Edits to an antibody Fv against a Streptomyces DUF2087 protein

The starting design is an antibody Fv that sits on a largely helical, positively charged patch of its target, a DUF2087 domain-containing protein from Streptomyces.

Target: MSQNTDQPSAAARTHEPSDRTPRGVGDLFSGGRLVAIPRKAARREQLLAHLTETLFAPDREYSEPEVNDALRTVHEDCSALRRYLITSGHLTRTRDGSSYRRATTTR

Starting design: VH: QVQLVQSGAEVKKPGASVKVSCKASGYTFTDAAIHWVRQAPGQGLEWMGWILTGDGLTNYAQKVQGRVTMTADTSTSTAYMDLRSLRSDDTAVYYCARDDDEDNEIVWGQGTTVTVSS VL: DIVMTQTPLSLSVTPGQPASISCKSSQSLLDSDDDIDVYWYLQKPGQPPQLLIYEASNRASGVPDRFSGSGSGTDFTLKISRVEAEDVGIYYCMQILVLPLTFGQGTKVEIK

In silico complex, binder last:
Amino acid sequence: MSQNTDQPSAAARTHEPSDRTPRGVGDLFSGGRLVAIPRKAARREQLLAHLTETLFAPDREYSEPEVNDALRTVHEDCSALRRYLITSGHLTRTRDGSSYRRATTTR
Amino acid sequence: QVQLVQSGAEVKKPGASVKVSCKASGYTFTDAAIHWVRQAPGQGLEWMGWILTGDGLTNYAQKVQGRVTMTADTSTSTAYMDLRSLRSDDTAVYYCARDDDEDNEIVWGQGTTVTVSS
Amino acid sequence: DIVMTQTPLSLSVTPGQPASISCKSSQSLLDSDDDIDVYWYLQKPGQPPQLLIYEASNRASGVPDRFSGSGSGTDFTLKISRVEAEDVGIYYCMQILVLPLTFGQGTKVEIK
Repeated sequence: MSQNTDQPSAAARTHEPSDRTPRGVGDLFSGGRLVAIPRKAARREQLLAHLTETLFAPDREYSEPEVNDALRTVHEDCSALRRYLITSGHLTRTRDGSSYRRATTTR
Repeated sequence: QVQLVQSGAEVKKPGASVKVSCKASGYTFTDAAIHWVRQAPGQGLEWMGWILTGDGLTNYAQKVQGRVTMTADTSTSTAYMDLRSLRSDDTAVYYCARDDDEDNEIVWGQGTTVTVSS
Repeated sequence: DIVMTQTPLSLSVTPGQPASISCKSSQSLLDSDDDIDVYWYLQKPGQPPQLLIYEASNRASGVPDRFSGSGSGTDFTLKISRVEAEDVGIYYCMQILVLPLTFGQGTKVEIK
């Protein structure tokens, strides 16, 4: 009778609660590529946290070209993303820029 | 068009909790962030945190970390800020503000006065 | 955290005279689109903050043209070419580049 509002009661109970990451940040991507870097800090922070978790392993060091290559898989302006990751505190780097890593502390 | 309407003034004792509501209209509630900003009497503006209403992701200012919870009810287009273990220095006007990446106008609610006194 | 420092903290202005408020940030506020992520607000007594200027120099809708903003990566200025009685209040600069969002201390503008 009410086919247009099918209640997934039994099936829904078998699904785990969703990760906080997929739905909101997913709106920023099309076909696995970032559509645009958000202009506002709140949405951009969501993106930066997501990129840090998906592109960079904890306790590993990266060269700047390696960071750029990882970021280029999602967006052409890798320099802007890299700068945001540093200024937001998600990544740290040596003073000469020779080594990058995930920050050990998050806010 | 875009409008944020907040709940009314609250008077609380130290140690109590307060939950301020912020009902949104005039836009797609899940497309924007809601920031919470407070202002103690005679003082400046202090950012408390934000919530992305579409996925519930939050970030809280360090000063209130552990005492604040920000939530959103998408069925009523209403954001909430719950502040616990109130102290006298939590006395302030609390504002919600809508922040949409595609809109340079940040719309503020009218403010909710919370008074914490013994 | 990005520190926003306003000067002066108080201005007393004869009606019709210009006013100028400075805001300095502890870091560049230039974003990836080469916009400057500084907003200016006026808070009139008993009211929420009202947006005056977004991205350092663009007037918000309905803001009179006597208000103008300018600046570079760390130094920003709000000017009122002719102060009117309705311009009384506290002016804040705010950075929106990174979290936490941070505000200047405020500049109280009064008519003398």

All structures and outcomes here are computed, not measured, with each effect inferred by comparing predicted interfaces. Binder residues carry H: for the heavy chain or L: for the light chain, target residues have no prefix, and numbering is sequential along each chain.

The acidic CDR-H3 loop meets Pro38, Arg39 and Lys40, while CDR-H2 lies against Gly24, Ala42, Glu45 and Gln46. On the light chain, L:Glu55 pairs with Arg39, L:Ser32 hydrogen-bonds to Tyr84, and CDR-L3 reaches Ala41, Arg44 and Glu45. Each trial edits the best design so far, called the incumbent, and only a variant that comes out ahead replaces it.

1. What happens on changing H:aspartate 101 to asparagine and L:serine 32 to asparagine? The variant comes out behind in the prediction. In the incumbent, H:Asp101 hydrogen-bonds to the backbone of Arg39 and Lys40, and L:Ser32 bonds to Tyr84. The variant cannot be placed reliably. A neutral amide may accept backbone hydrogen bonds less well, or a larger side chain may crowd Tyr84, but the effects cannot be separated.

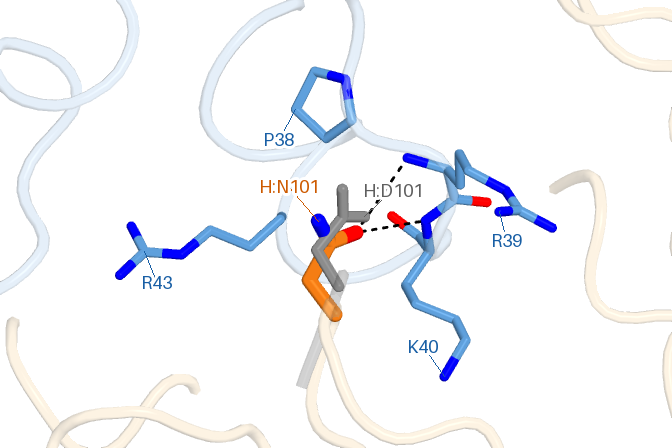
H:aspartate 101 to asparagine, with the old side chain gray, the new one orange, and target residues Pro38, Arg39, Lys40 and Arg43 blue. These views use one predicted model apiece and draw its polar contacts as dashes; the discussion ignores those that don't recur across predictions.

2. How does H:tryptophan 50 to proline fare together with L:leucine 97 to tyrosine? The prediction puts the pair behind. H:Trp50 rests against Ala42 and Glu45, and the backbone of L:Leu97 bonds to Arg44, while the variant's contacts are uncertain. Proline could remove aromatic packing and disturb its own strand, though the tyrosine may also contribute.

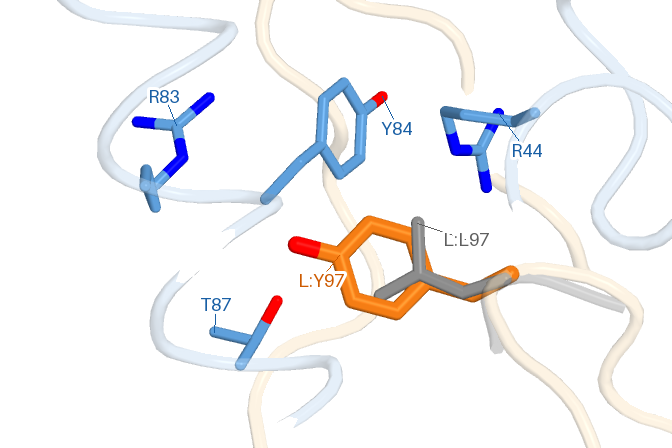
L:leucine 97 to tyrosine, laid onto the earlier design's pose beside Arg44, Arg83, Tyr84 and Thr87.

3. What follows from changing H:aspartate 99 to glutamate? This edit comes out far ahead in the prediction and is carried forward. Aspartate forms a salt bridge with Lys40, whereas glutamate lies along Lys40, Ala41 and Ala42 and hydrogen-bonds to the backbone of both alanines. They begin a helix, where exposed backbone NH groups welcome a negative charge, and the extra methylene probably supplies the reach. Elsewhere, H:Asn104 gains a bond to Lys40 and L:Asp37 pairs with Arg44, while H:Asp100 and H:Asp103 lose their backbone bonds to Lys40.

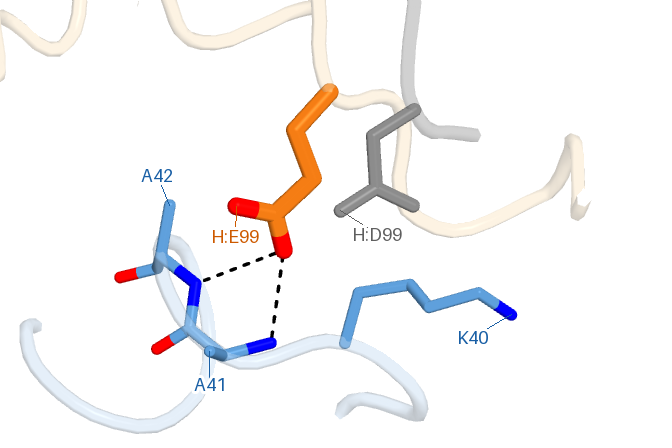
H:aspartate 99 to glutamate, with Lys40, Ala41 and Ala42.

4. Where does H:leucine 52 to arginine leave the design? It falls far behind in the prediction. Leucine sits against Gln46, but no dependable arrangement emerges with arginine. A long, positive side chain is plausibly unwelcome so near Arg23 and Arg43.

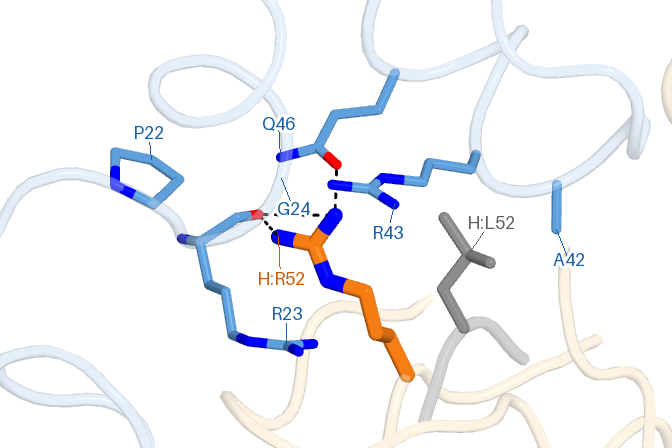
H:leucine 52 to arginine, near Arg23, Ala42, Arg43 and Gln46.

5. What about L:leucine 30 to aspartate with L:aspartate 37 to arginine? Together they come out far behind in the prediction. The incumbent has a backbone hydrogen bond from L:Leu30 to Arg83 and a salt bridge from L:Asp37 to Arg44. The variant's placement is unresolved. Reversing the charge opposite Arg44 could turn attraction into repulsion, although neither edit is tested alone.

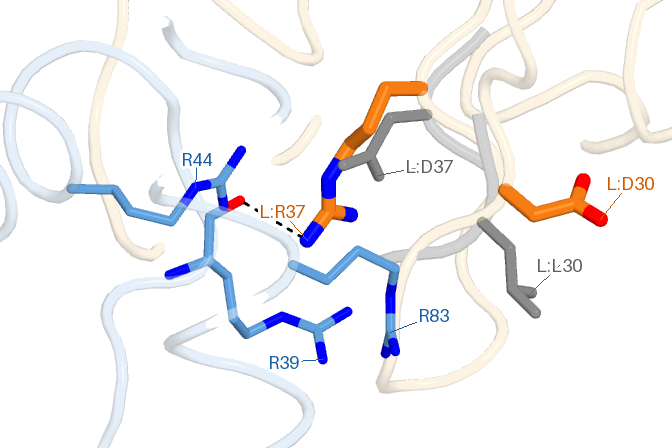
L:aspartate 37 to arginine and L:leucine 30 to aspartate, with Arg39, Arg44 and Arg83.

6. What is the effect of L:leucine 97 to valine? In the prediction, valine lands far behind. Leucine bonds to Arg44 through its backbone and leans on Tyr84, and the variant has no trustworthy pose to compare. Shorter and branched nearer the main chain, valine may miss Tyr84 or shift the loop that presents the backbone bond.

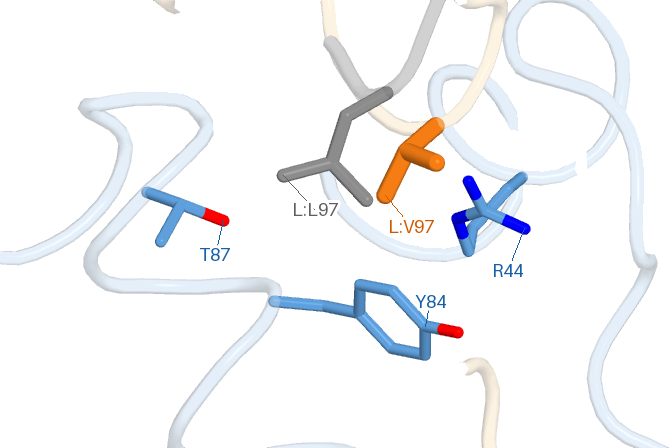
L:leucine 97 to valine, beside Arg44, Tyr84 and Thr87.

7. How does L:leucine 99 to methionine compare? It comes out behind in the prediction. Methionine keeps leucine's contacts with Ala41 and Glu45 and adds Ala42. However, H:Glu99 stops packing against Ala42, and H:Asp101 loses its Pro38 contact and its bond to the Arg39 backbone. The longer side chain may gain its place at the expense of CDR-H3.

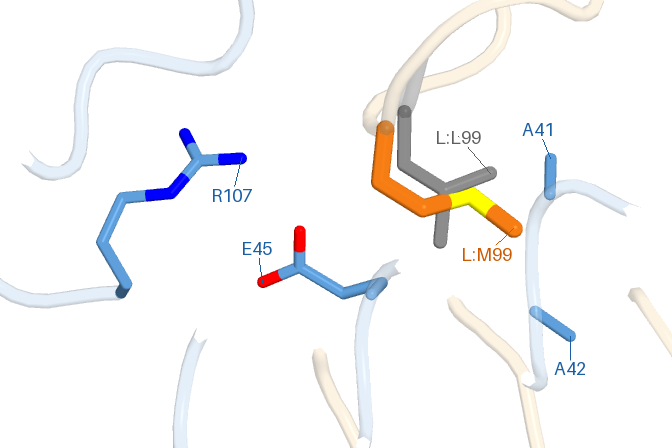
L:leucine 99 to methionine, with Ala41, Ala42 and Glu45.

8. What does H:glutamate 99 to methionine do? The design drops far behind in the prediction. Glutamate bonds to the backbone of Ala41 and Ala42, while the methionine variant cannot be positioned with confidence. Methionine has similar length but no carboxylate, so this result and trial 3 suggest that the site needs both reach and a strong hydrogen-bond acceptor.

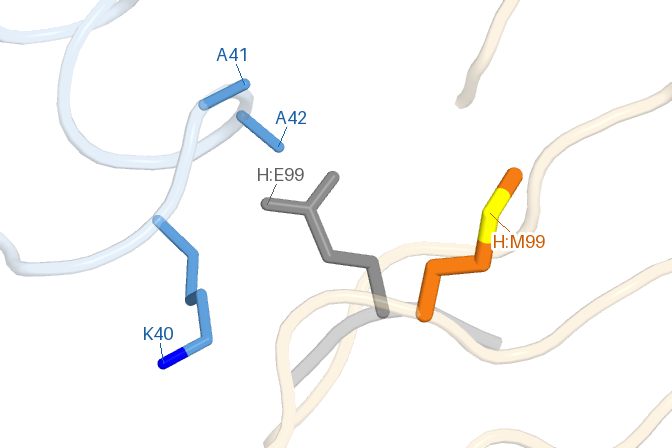
H:glutamate 99 to methionine, laid onto the earlier design's pose beside Lys40, Ala41 and Ala42.

9. What comes of H:aspartate 55 to glycine? Glycine comes out behind in the prediction. Aspartate rests on Gly24 and hydrogen-bonds to Gln46, whereas glycine only grazes Pro22. Losing that polar side chain is the likely cost, perhaps along with a looser loop.

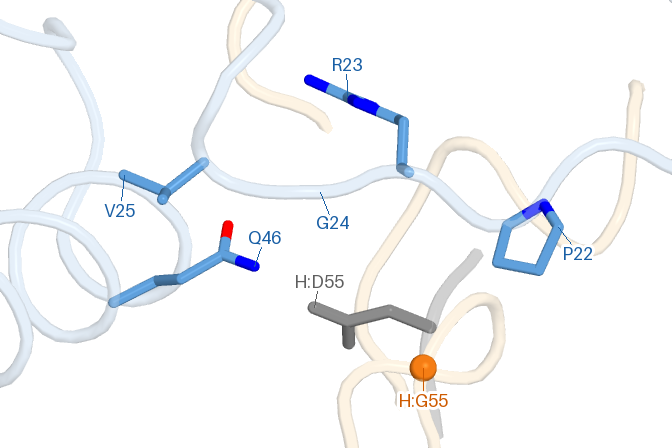
H:aspartate 55 to glycine, near Pro22, Gly24 and Gln46.

10. How does the design respond to L:aspartate 33 to tryptophan? The prediction places it behind. A salt bridge with Arg39 gives way to packing against Ala36 and Arg39 and a hydrogen bond to the Ile37 backbone. Meanwhile, packing is lost between H:Trp50 and Ala42 and between H:Asp101 and Lys40. The ring's new contacts apparently do not repay these losses.

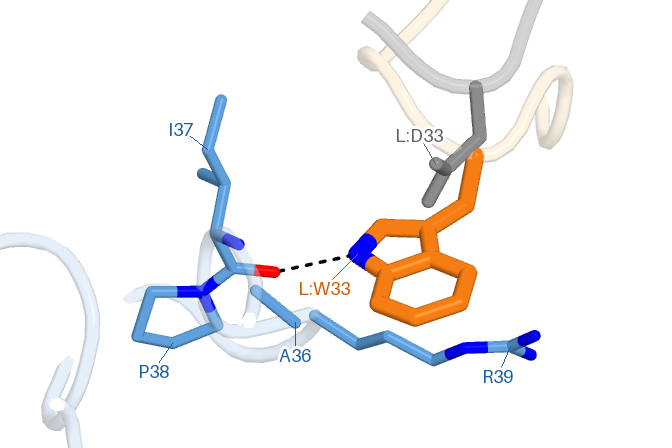
L:aspartate 33 to tryptophan, with Ala36, Ile37, Pro38 and Arg39.

11. And what of H:aspartate 31 to tryptophan? It too ends up behind in the prediction. Tryptophan still lies against Arg23 and adds a bond to the Thr21 backbone, but aspartate's salt bridge with Arg23 is gone, and CDR-H3 loses some packing at Arg39 and Ala42. Charge pairing seems more useful here than bulk.

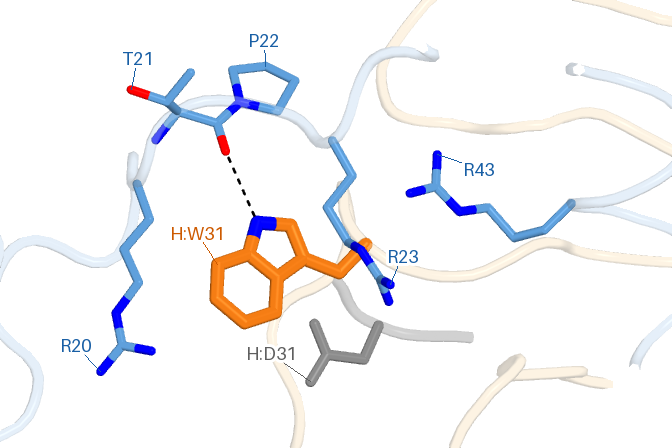
H:aspartate 31 to tryptophan, near Thr21, Pro22 and Arg23.

12. What results from L:glutamate 55 to aspartate plus L:leucine 97 to tyrosine? The combination comes out far behind in the prediction. The shorter acid loses the salt bridge with Arg39. Tyrosine keeps the Arg44 backbone bond and Tyr84 contact and adds Thr87, but L:Ser32 loses its backbone bond to Tyr84 and H:Asp31 its salt bridge with Arg23. Insufficient reach, crowding near Tyr84, or both could be responsible.

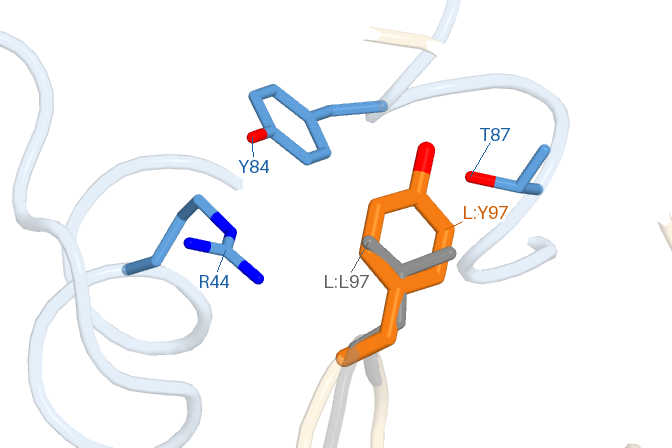
L:leucine 97 to tyrosine, with Arg44, Tyr84 and Thr87.

13. Where does H:aspartate 55 to serine stand? It stands behind the incumbent in the prediction. Serine merely brushes Pro22, Arg23 and Gln46, without aspartate's Gln46 hydrogen bond or Gly24 packing. Taken with glycine, this suggests that a small residue cannot span the gap, even a polar one.

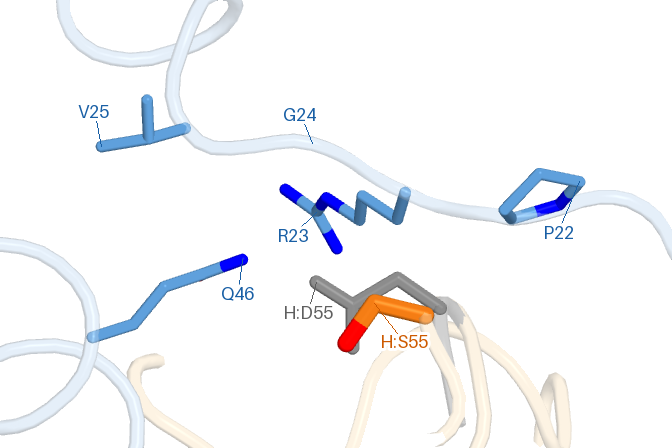
H:aspartate 55 to serine, near Pro22, Arg23, Gly24 and Gln46.

14. What happens with H:tryptophan 50 to phenylalanine? The prediction puts it ahead, and it joins H:Glu99 in the incumbent. Both rings contact Ala42 and Glu45, so the local contacts do not explain the gain. The smaller ring may let the loops settle differently: H:Asp101 gains a bond from its own backbone to Lys40, although H:Glu99 loses packing against Ala42 and L:Val98 against Ser88.

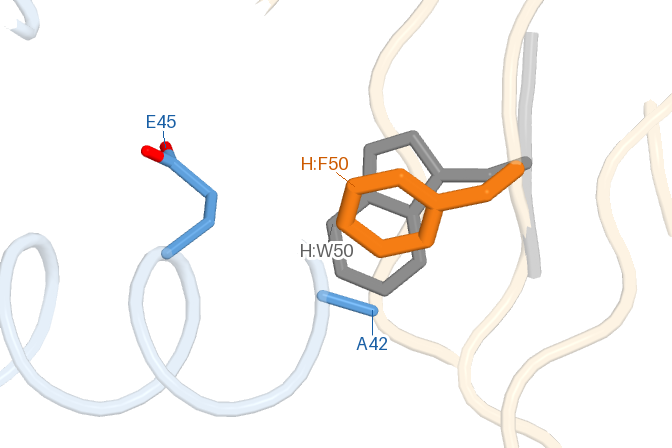
H:tryptophan 50 to phenylalanine, beside Ala42 and Glu45.

15. How does H:histidine 35 to tyrosine fare? This variant comes out behind in the prediction. Histidine scarcely reaches Ala42, while tyrosine presses against it and bonds to its backbone. At the same time, H:Glu99 loses its hydrogen bonds to Ala41 and Ala42. Tyrosine appears to displace a better partner for the start of the helix.

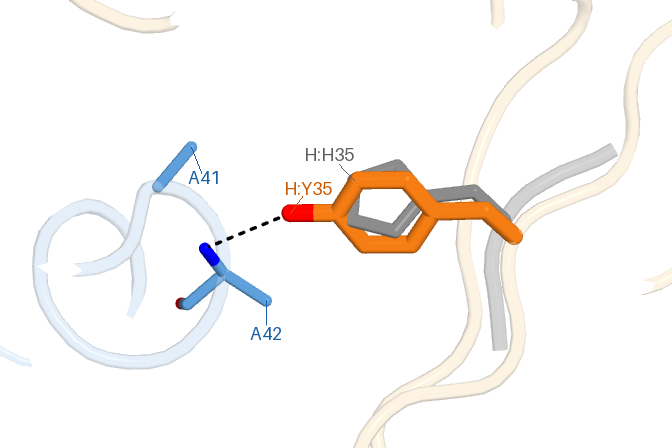
H:histidine 35 to tyrosine, with Ala41 and Ala42.

16. What is the effect of H:aspartate 103 to tryptophan? It leaves the design far behind in the prediction. Either residue only skims Lys40. H:Asp101 loses its own backbone's bond to Lys40 and H:Asn59 gains a bond to Glu45, which hardly explains so large a change. The aspartate may support the shape or overall negative charge of CDR-H3.

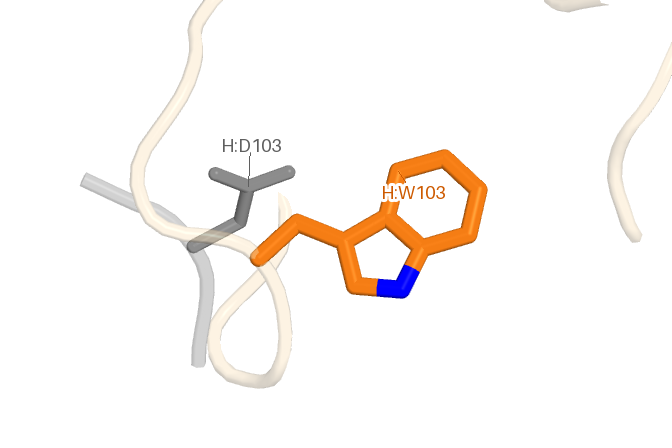
H:aspartate 103 to tryptophan, with no target residue near enough to be drawn.

17. What about H:glutamate 99 to aspartate with L:leucine 97 to threonine? The pair comes out behind in the prediction. Aspartate resumes its Lys40 salt bridge in place of the bonds to Ala41 and Ala42, while threonine keeps the backbone bond to Arg44. H:Asp100 gains a salt bridge with Arg23, but H:Asp101 loses contacts from Pro38 to Lys40. This agrees with trial 3, though threonine may share the cost.

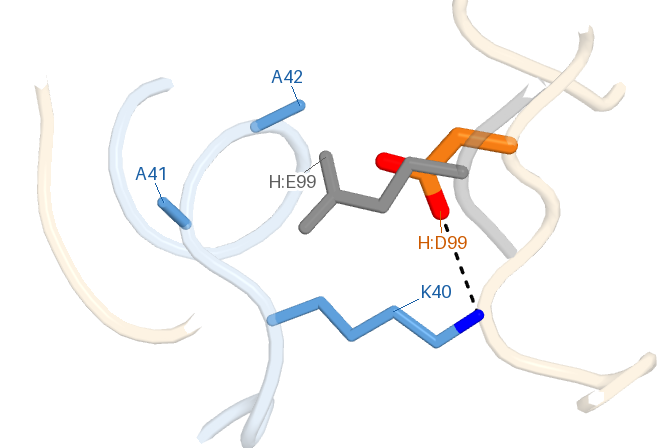
H:glutamate 99 to aspartate, with Lys40, Ala41 and Ala42.

18. What follows from H:asparagine 59 to tyrosine and L:aspartate 33 to asparagine? They come out ahead in the prediction, and both are kept. Tyrosine turns a glancing contact with Glu45 into packing. L:Asp33 has no stable partner in this incumbent, and its replacement lightly touches Ile37 and Arg39. The H:Glu99 bond to Ala41 and the L:Asp37 salt bridge with Arg44 are lost. The new packing may outweigh those losses, but neither edit can be credited alone.

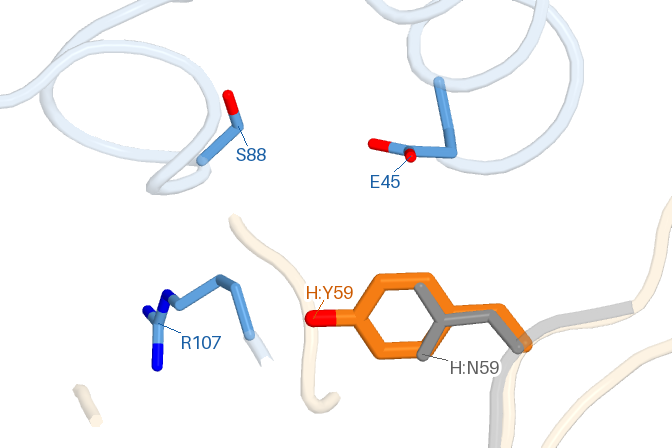
H:asparagine 59 to tyrosine, with Glu45, Ser88 and Arg107.

The best design overall carries H:Phe50, H:Tyr59, H:Glu99 and L:Asn33. It comes out far ahead of the start in the prediction, with a confidently modelled interface.

Final design: VH: QVQLVQSGAEVKKPGASVKVSCKASGYTFTDAAIHWVRQAPGQGLEWMGFILTGDGLTYYAQKVQGRVTMTADTSTSTAYMDLRSLRSDDTAVYYCAREDDEDNEIVWGQGTTVTVSS VL: DIVMTQTPLSLSVTPGQPASISCKSSQSLLDSNDDIDVYWYLQKPGQPPQLLIYEASNRASGVPDRFSGSGSGTDFTLKISRVEAEDVGIYYCMQILVLPLTFGQGTKVEIK

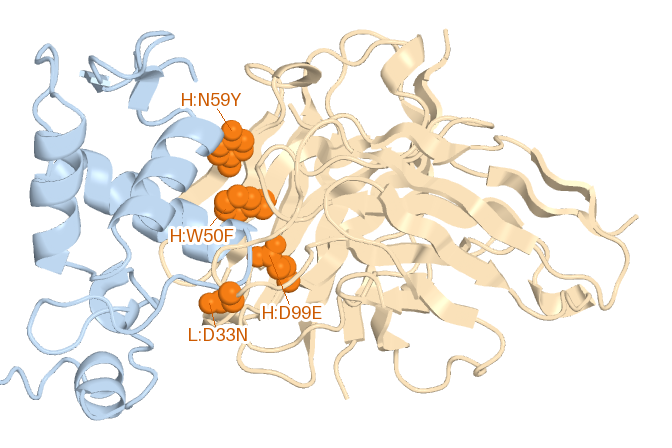
The whole final complex, with the target pale blue, the binder pale orange, and side chains that differ from the start as orange spheres.

Above all, the predictions favor acids that reach the target's backbone where a loop enters a helix: H:Glu99 at Ala42, and H:Asp101 at Arg39 and Lys40. Around them, H:Asp31 pairs with Arg23, L:Asp35 and L:Glu55 pair with Arg39, and H:Asp55 bonds to Gln46.

Along the helix, they favor nonpolar side chains of fitting size, with phenylalanine at H:50 against Ala42 and Glu45 and leucines at H:52 and L:99. Tyrosine at H:59 is favored at least in company with L:Asn33. Beside Tyr84, the preferred design keeps L:Ser32 and L:Leu97, whose backbone also holds Arg44.

The predictions argue against placing arginine opposite this basic surface, shortening the acids that reach it, or trading acids for tryptophan. They also disfavor larger side chains that compete with H:Glu99 at the start of the helix, so any new contact should be weighed against what the neighboring loops give up.